Scientist: The starting design is a 66-residue minibinder against shikimate kinase.

Target: MSAFASAPVVVIGPMGAGKSSVGKRVAKALGVPFTDTDRVIARQHGPIPGIFADRGEPAFRELEAAAVRDALATGGVIAVGGGAVTHAATRDAMAGARVVLLTVSPEAVADRIAGSDRPLLANGGIDAWQTILDERAATYAELAHAVFDTSRRPMSHVVDDVVRWLRADAEATPDDAPTPDATTNEGTP

Starting design: KKRLQLLKAIILLLRAFDSWSDFMIFLKNRLGVPIGDILEGFAIVEQLSEEEKEEVLARPDDEEEQ

Co-folded model of the target and the binder:
Amino acid sequence: MSAFASAPVVVIGPMGAGKSSVGKRVAKALGVPFTDTDRVIARQHGPIPGIFADRGEPAFRELEAAAVRDALATGGVIAVGGGAVTHAATRDAMAGARVVLLTVSPEAVADRIAGSDRPLLANGGIDAWQTILDERAATYAELAHAVFDTSRRPMSHVVDDVVRWLRADAEATPDDAPTPDATTNEGTP
Amino acid sequence: KKRLQLLKAIILLLRAFDSWSDFMIFLKNRLGVPIGDILEGFAIVEQLSEEEKEEVLARPDDEEEQ
Repeated sequence: MSAFASAPVVVIGPMGAGKSSVGKRVAKALGVPFTDTDRVIARQHGPIPGIFADRGEPAFRELEAAAVRDALATGGVIAVGGGAVTHAATRDAMAGARVVLLTVSPEAVADRIAGSDRPLLANGGIDAWQTILDERAATYAELAHAVFDTSRRPMSHVVDDVVRWLRADAEATPDDAPTPDATTNEGTP
Repeated sequence: KKRLQLLKAIILLLRAFDSWSDFMIFLKNRLGVPIGDILEGFAIVEQLSEEEKEEVLARPDDEEEQ
């Protein structure tokens, strides 16, 4: 088994992609620890809205980089915030990890957060979400070793595909290490 | 009315979104929600059980004034 095949797994992707839900179930299927770095930060430093209000985003990104580094040292599956990848120290910390990108369509995000008549999150909210994604999309694509869409698929199918990819990657020899599987990217319509 | 809508939004965002800084950017910077309202809403939601969150989500928006 190569050192890469035993490496921690980092789940990245936009808000609403289901990183924590998918990541937790993937970790359970693999029998490894699961870490949600936002929850770690909140536990160590208090509610994240308060951190943002009192100290601002740059301070939050430093705390986030530290939490990501600590989670990687523990190993297993790590879900990071959607903006974690924008911070260079966090990207550097992830260099040895296997990176799984979860994607989601704006329509699927709207369905997951609207639930019905949610005017606050309606048209303006989806435009805001799309703007944030557009700013980050190239970074997500560059970091990802595999991509899985969550838009119109049962979560169990996404989890199964991620687990299958991680197991296949772990069994590959260095000379035969797979490129990210086309089925992981193109399994959704 | 706006307060109940904000509480519902916070509950749904916490369930669906895994990025608290993006949550803050989303609500504060893109949707213009005052930071004090976000902090107050988060504090309320953080104390709710899952069952209580379902009760909040089920309330009609036009009856929040109580």

How does it sit?

Colleague: All structures and binding effects here come from computation, not measurement. The binder's second helix lays D22 and F26 against target M15. Its first helix rests on target I113 and L121, its third on target P49 and A53.

Scientist: What does W20->N do in the second helix?

Colleague: Predicted affinity rises sharply, making this the working design. Tryptophan lay against target I48 and P49, its backbone hydrogen-bonded to D38; asparagine only grazes target M15 and D38. Contact shrinks, so perhaps the bulky hydrophobic ring fitted poorly.

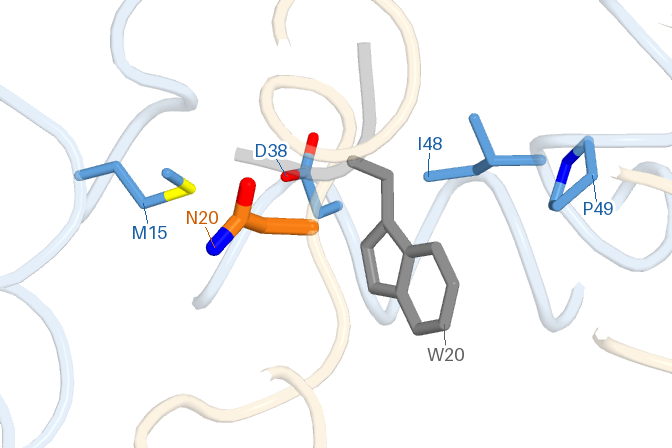
W20->N beside target M15, D38, I48 and P49, with the old side chain gray, the new orange and the target blue. Dashes in these pictures mark polar contacts in a single prediction; only those that persist from model to model count as bonds in the text.

Scientist: And F23->V + F26->Y, further along?

Colleague: That mutant is expected to be a weaker binder. Both positions lose target M15. Tyrosine's hydroxyl makes the ring more polar, and it hydrogen-bonds to the target's G125 backbone but gives up L121, W129 and I132. Lost hydrophobic packing is a likely cause, though either swap could contribute.

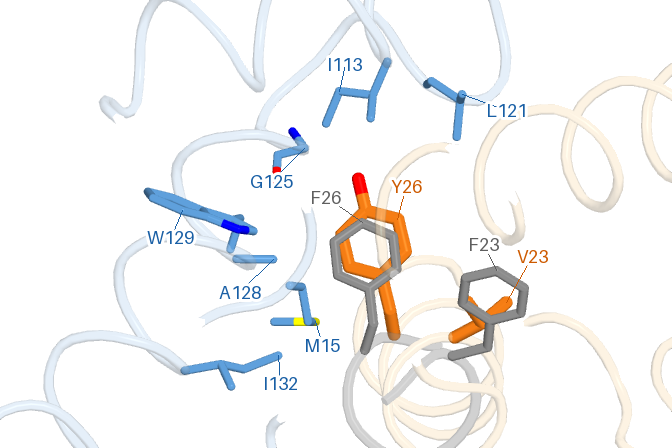
F23->V + F26->Y with target M15, G125 and W129.

Scientist: What about N20->F + L31->F, at opposite ends of that helix?

Colleague: Predicted affinity falls steeply. Leucine touched target A128, and asparagine brushed M15 and D38. With two added rings, the binder cannot be placed reliably, so no new contacts explain the result.

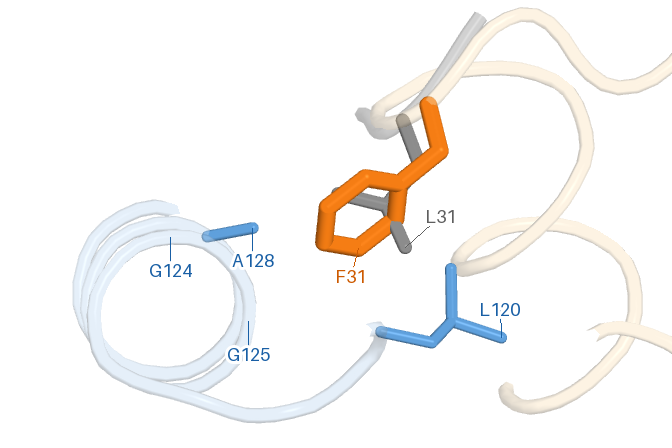
L31->F near target L120, G125 and A128.

Scientist: L13->A, in the first helix?

Colleague: A weaker binder is expected. Neither side chain holds the target steadily, but binder I25 loses target I132 and binder L31 loses target A128. Leucine may support the binder's own fold.

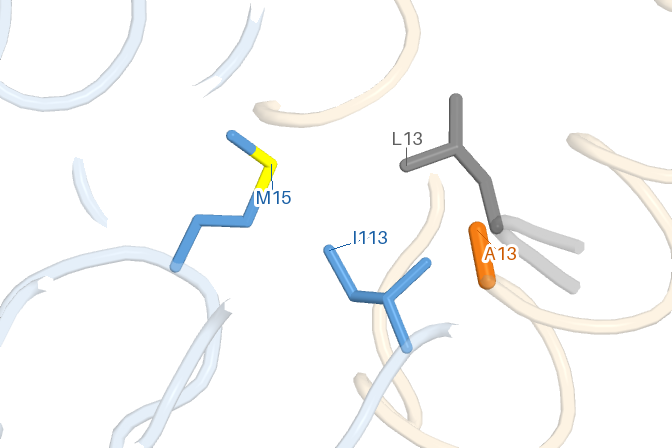
L13->A with target M15 and I113.

Scientist: How does N20->R compare?

Colleague: Predicted affinity is about level, so asparagine stays. Arginine meets target I48 and bonds to D38 through its backbone, but its positive charge forms no salt bridge.

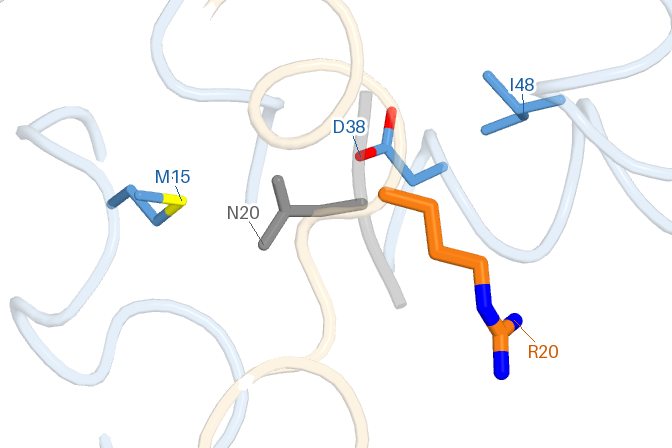
N20->R beside target M15, D38 and I48.

Scientist: And N20->P + M24->V, both in the second helix?

Colleague: Predicted affinity hardly moves, and neither swap is kept. Proline rests on target D38 and I48, while the shorter valine retains methionine's contacts with target P49 and F52.

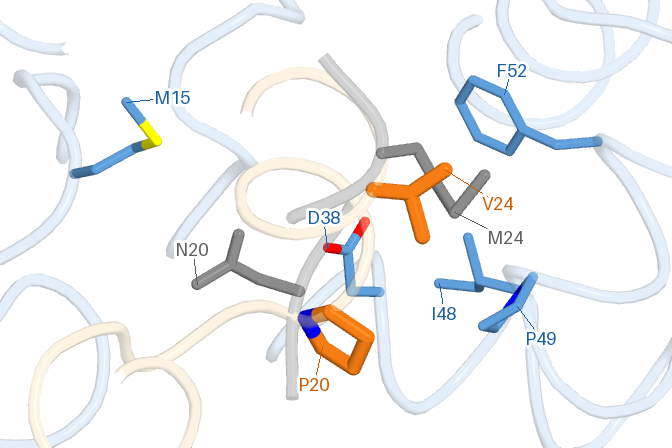
N20->P + M24->V with target D38, I48, P49 and F52.

Scientist: What happens with D22->E?

Colleague: Predicted affinity falls. Glutamate keeps the salt bridge to target R136 and adds one to R61, but loses the hydrogen bond to the G82 backbone. Binder F26 also loses target L121 and I132. The longer acid may disturb how the helix seats.

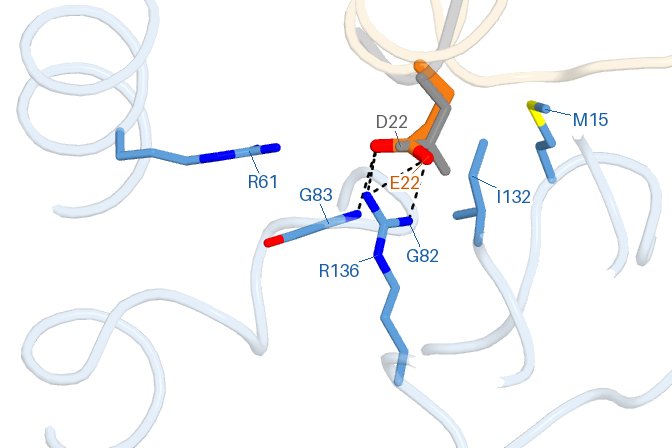
D22->E among target R61, G82, G83 and R136.

Scientist: L39->V, in the third helix?

Colleague: This is expected to be a stronger binder and becomes the working design. Leucine touched target P49 and A53; valine touches only P49. A smaller hydrophobic group may fit more comfortably, though the contacts alone don't explain the gain.

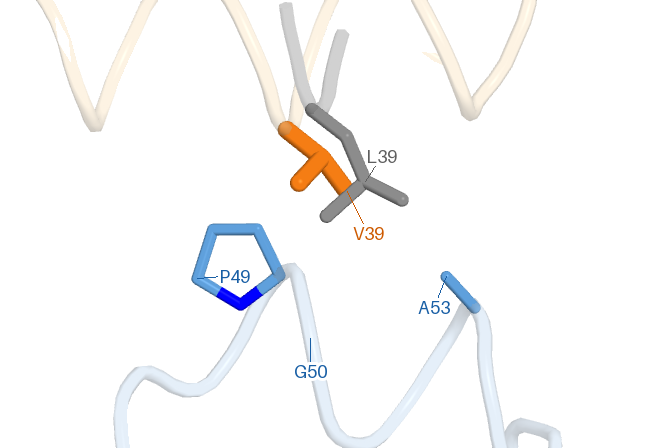
L39->V near target P49, G50 and A53.

Scientist: What about R30->I + L31->S, late in the second helix?

Colleague: Predicted affinity drops a long way. Arginine formed a salt bridge with target E135 and lay along A128, T131 and I132; isoleucine merely skims the surface. Serine loses leucine's contacts with target L120 and A128. Charge pairing and packing vanish together, so their shares are unclear.

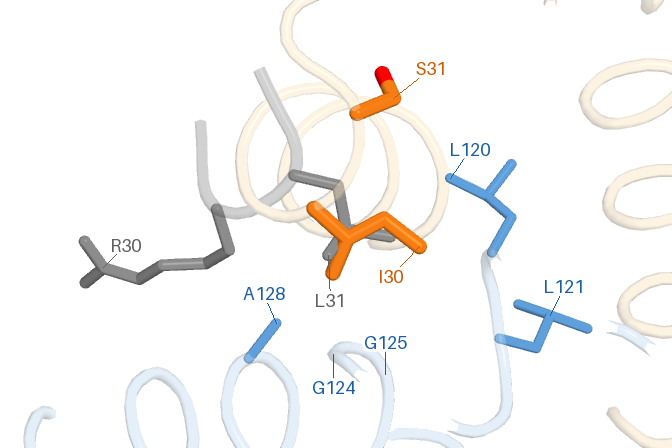
R30->I + L31->S near target L120, L121 and A128, with the old binder overlaid on the new pose.

Scientist: And M24->V + I25->F, in the middle of that helix?

Colleague: Predicted affinity rises, and both swaps join the working design. Valine adds target I48 to P49 and F52. Phenylalanine trades target F52 for E57 while keeping I132, and binder F17 now reaches target W129. The ring may fill the space better, but neither swap appears alone.

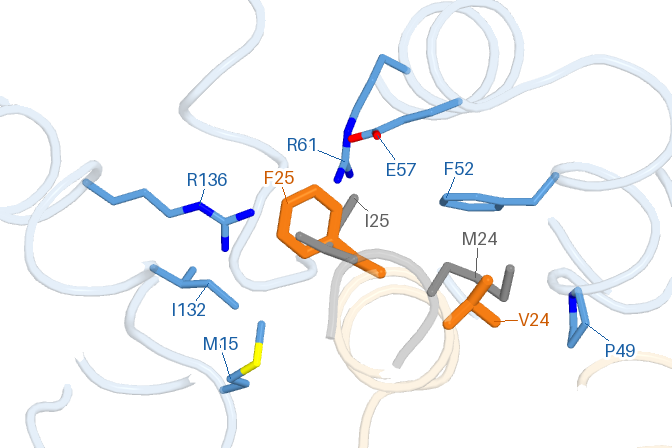
M24->V + I25->F with target P49, F52, E57 and I132.

Scientist: Next door, F26->V?

Colleague: It is expected to be a much weaker binder. The ring packed against target M15, G125, A128 and W129, whereas valine only brushes M15, A128 and I132. It seems too small for this hydrophobic pocket.

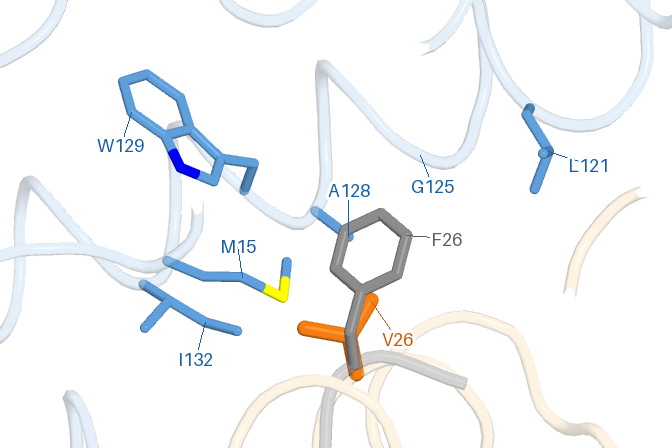
F26->V among target M15, A128, W129 and I132.

Scientist: How does F17->I fare, at the end of the first helix?

Colleague: Predicted affinity falls. Isoleucine keeps target M15 but loses I113 and W129, and binder D18 loses its hydrogen bonds to target S21. The ring's reach probably matters as well as its hydrophobicity.

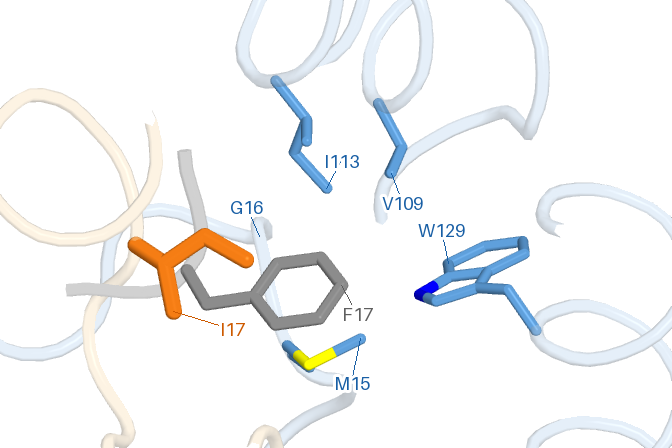
F17->I beside target M15, I113 and W129.

Scientist: L12->I + I35->F, in the first and third helices?

Colleague: The pair is expected to bind more weakly. Position 12 adds target I113 to L121, and position 35 keeps target F52 and A53. The cost may lie elsewhere: binder A16 leaves target R112, and binder N29 loses its hydrogen bond to target E57.

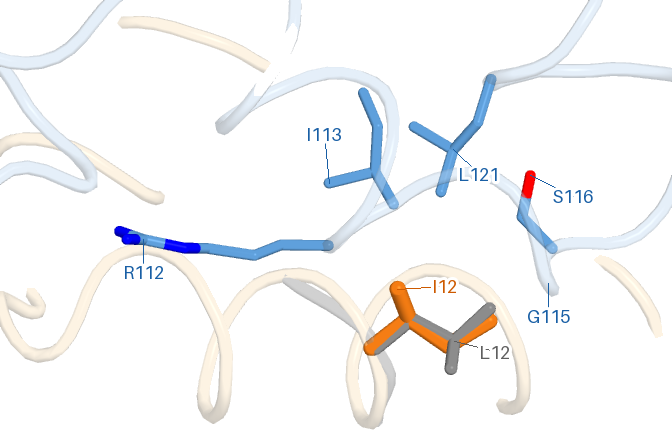
L12->I with target R112, I113 and L121.

Scientist: What does N20->M do?

Colleague: Predicted affinity goes down. Methionine keeps the contacts asparagine now has with target D38 and I48 and adds P49, but binder V24 loses target I48. As with tryptophan, a large hydrophobic group reaching toward target P49 may crowd its neighbours.

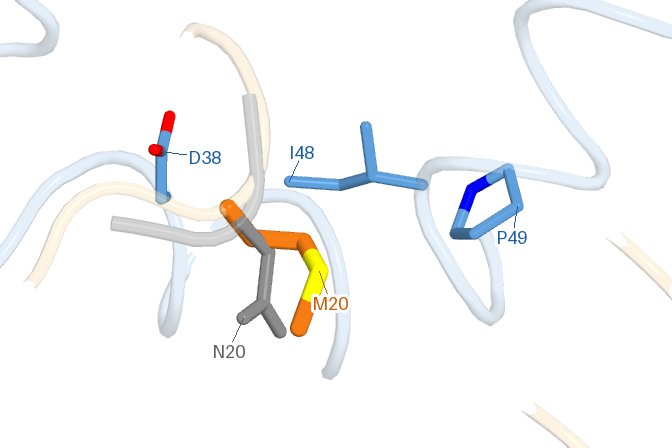
N20->M beside target D38, I48 and P49.

Scientist: And D22->H?

Colleague: A far weaker binder is expected. In the working design, aspartate pairs with target K19. Histidine preserves the contacts with target M15, G81 and G82 but not that salt bridge, suggesting the negative charge matters.

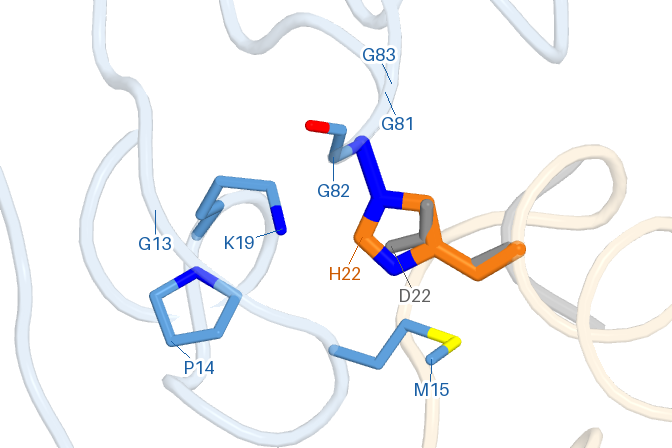
D22->H among target M15, K19, G81 and G82.

Scientist: What about D22->N + I35->L?

Colleague: Predicted affinity falls sharply. Leucine keeps target F52 and A53. Asparagine, similar to aspartate in size but neutral, loses the bridge to target K19 and shifts its hydrogen bond from G82 to G83. Charge again looks important, though this mutant doesn't isolate it.

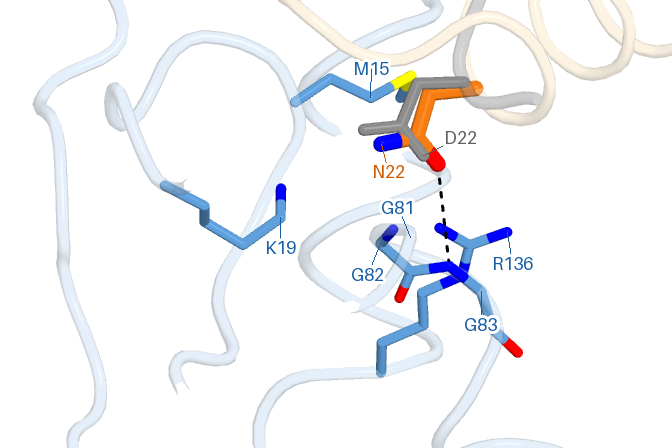
D22->N with target M15, K19, G82 and G83.

Scientist: And D18->E + F23->V, in the connecting loop and second helix?

Colleague: Predicted affinity rises, and both swaps are carried forward. Aspartate touched target S20 and hydrogen-bonded to S21. Glutamate bonds to the backbone of target K19, S20 and S21, plus the S21 side chain. Backbone amides at a helix start suit an acid, and the extra length may help it reach them. Position 23 gives up only a faint touch on target P49, but its share remains unknown.

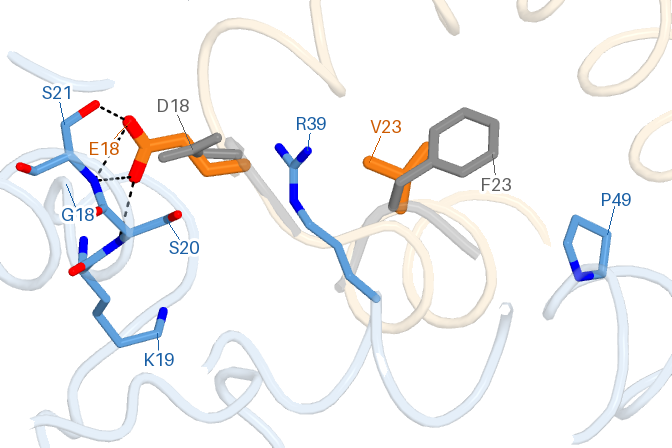
D18->E + F23->V with target K19, S20, S21 and P49.

Scientist: Q66->H, at the binder's tail?

Colleague: Predicted affinity is essentially unchanged, so glutamine stays. Neither residue makes lasting contact with the target.

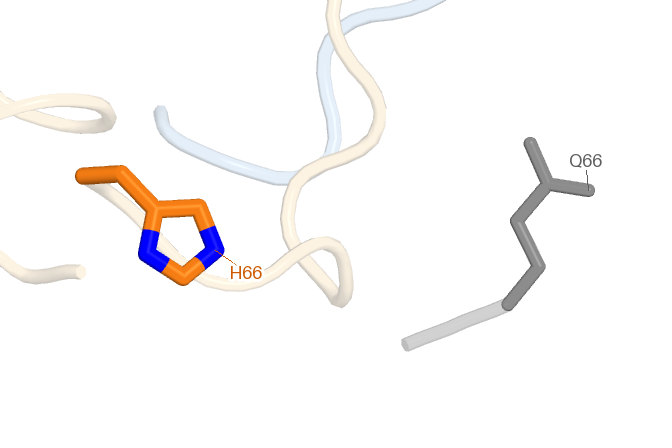
Q66->H, with the old binder overlaid on the new pose and no target residue close enough to draw.

Scientist: Which design comes out best overall?

Colleague: The one carrying D18->E + W20->N + F23->V + M24->V + I25->F + L39->V. It is expected to be a much stronger binder than the start, with a confidently modelled interface.

Its sequence: KKRLQLLKAIILLLRAFESNSDVVFFLKNRLGVPIGDIVEGFAIVEQLSEEEKEEVLARPDDEEEQ

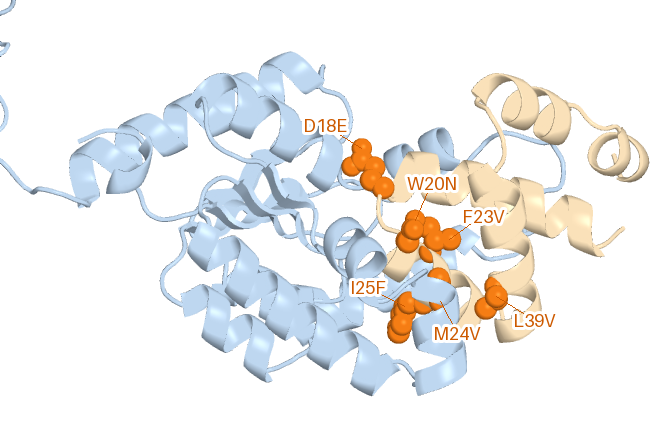
The whole final complex, target pale blue and binder pale orange, with side chains that differ from the start as orange spheres.

Scientist: So what does this target want from a binder?

Colleague: The predictions favor two acids: binder E18 against the backbone of target K19 to S21, and the shorter binder D22 beside target K19 and G82. Around them they favor phenylalanines, with binder F17 and F26 on target M15 and W129, and binder F25 on target I132. Binder R30 pairs with target E135, and compact valines at binder 24 and 39 cover target P49. The evidence for 18, 24, 25 and 30 comes only from paired swaps.

On the binder, they argue against neutralizing or lengthening D22, removing the rings at 17 or 26, trimming L13, or replacing R30 and L31 together with isoleucine and serine. Position 20 does well with asparagine and tolerates arginine, but large hydrophobic side chains there are best avoided.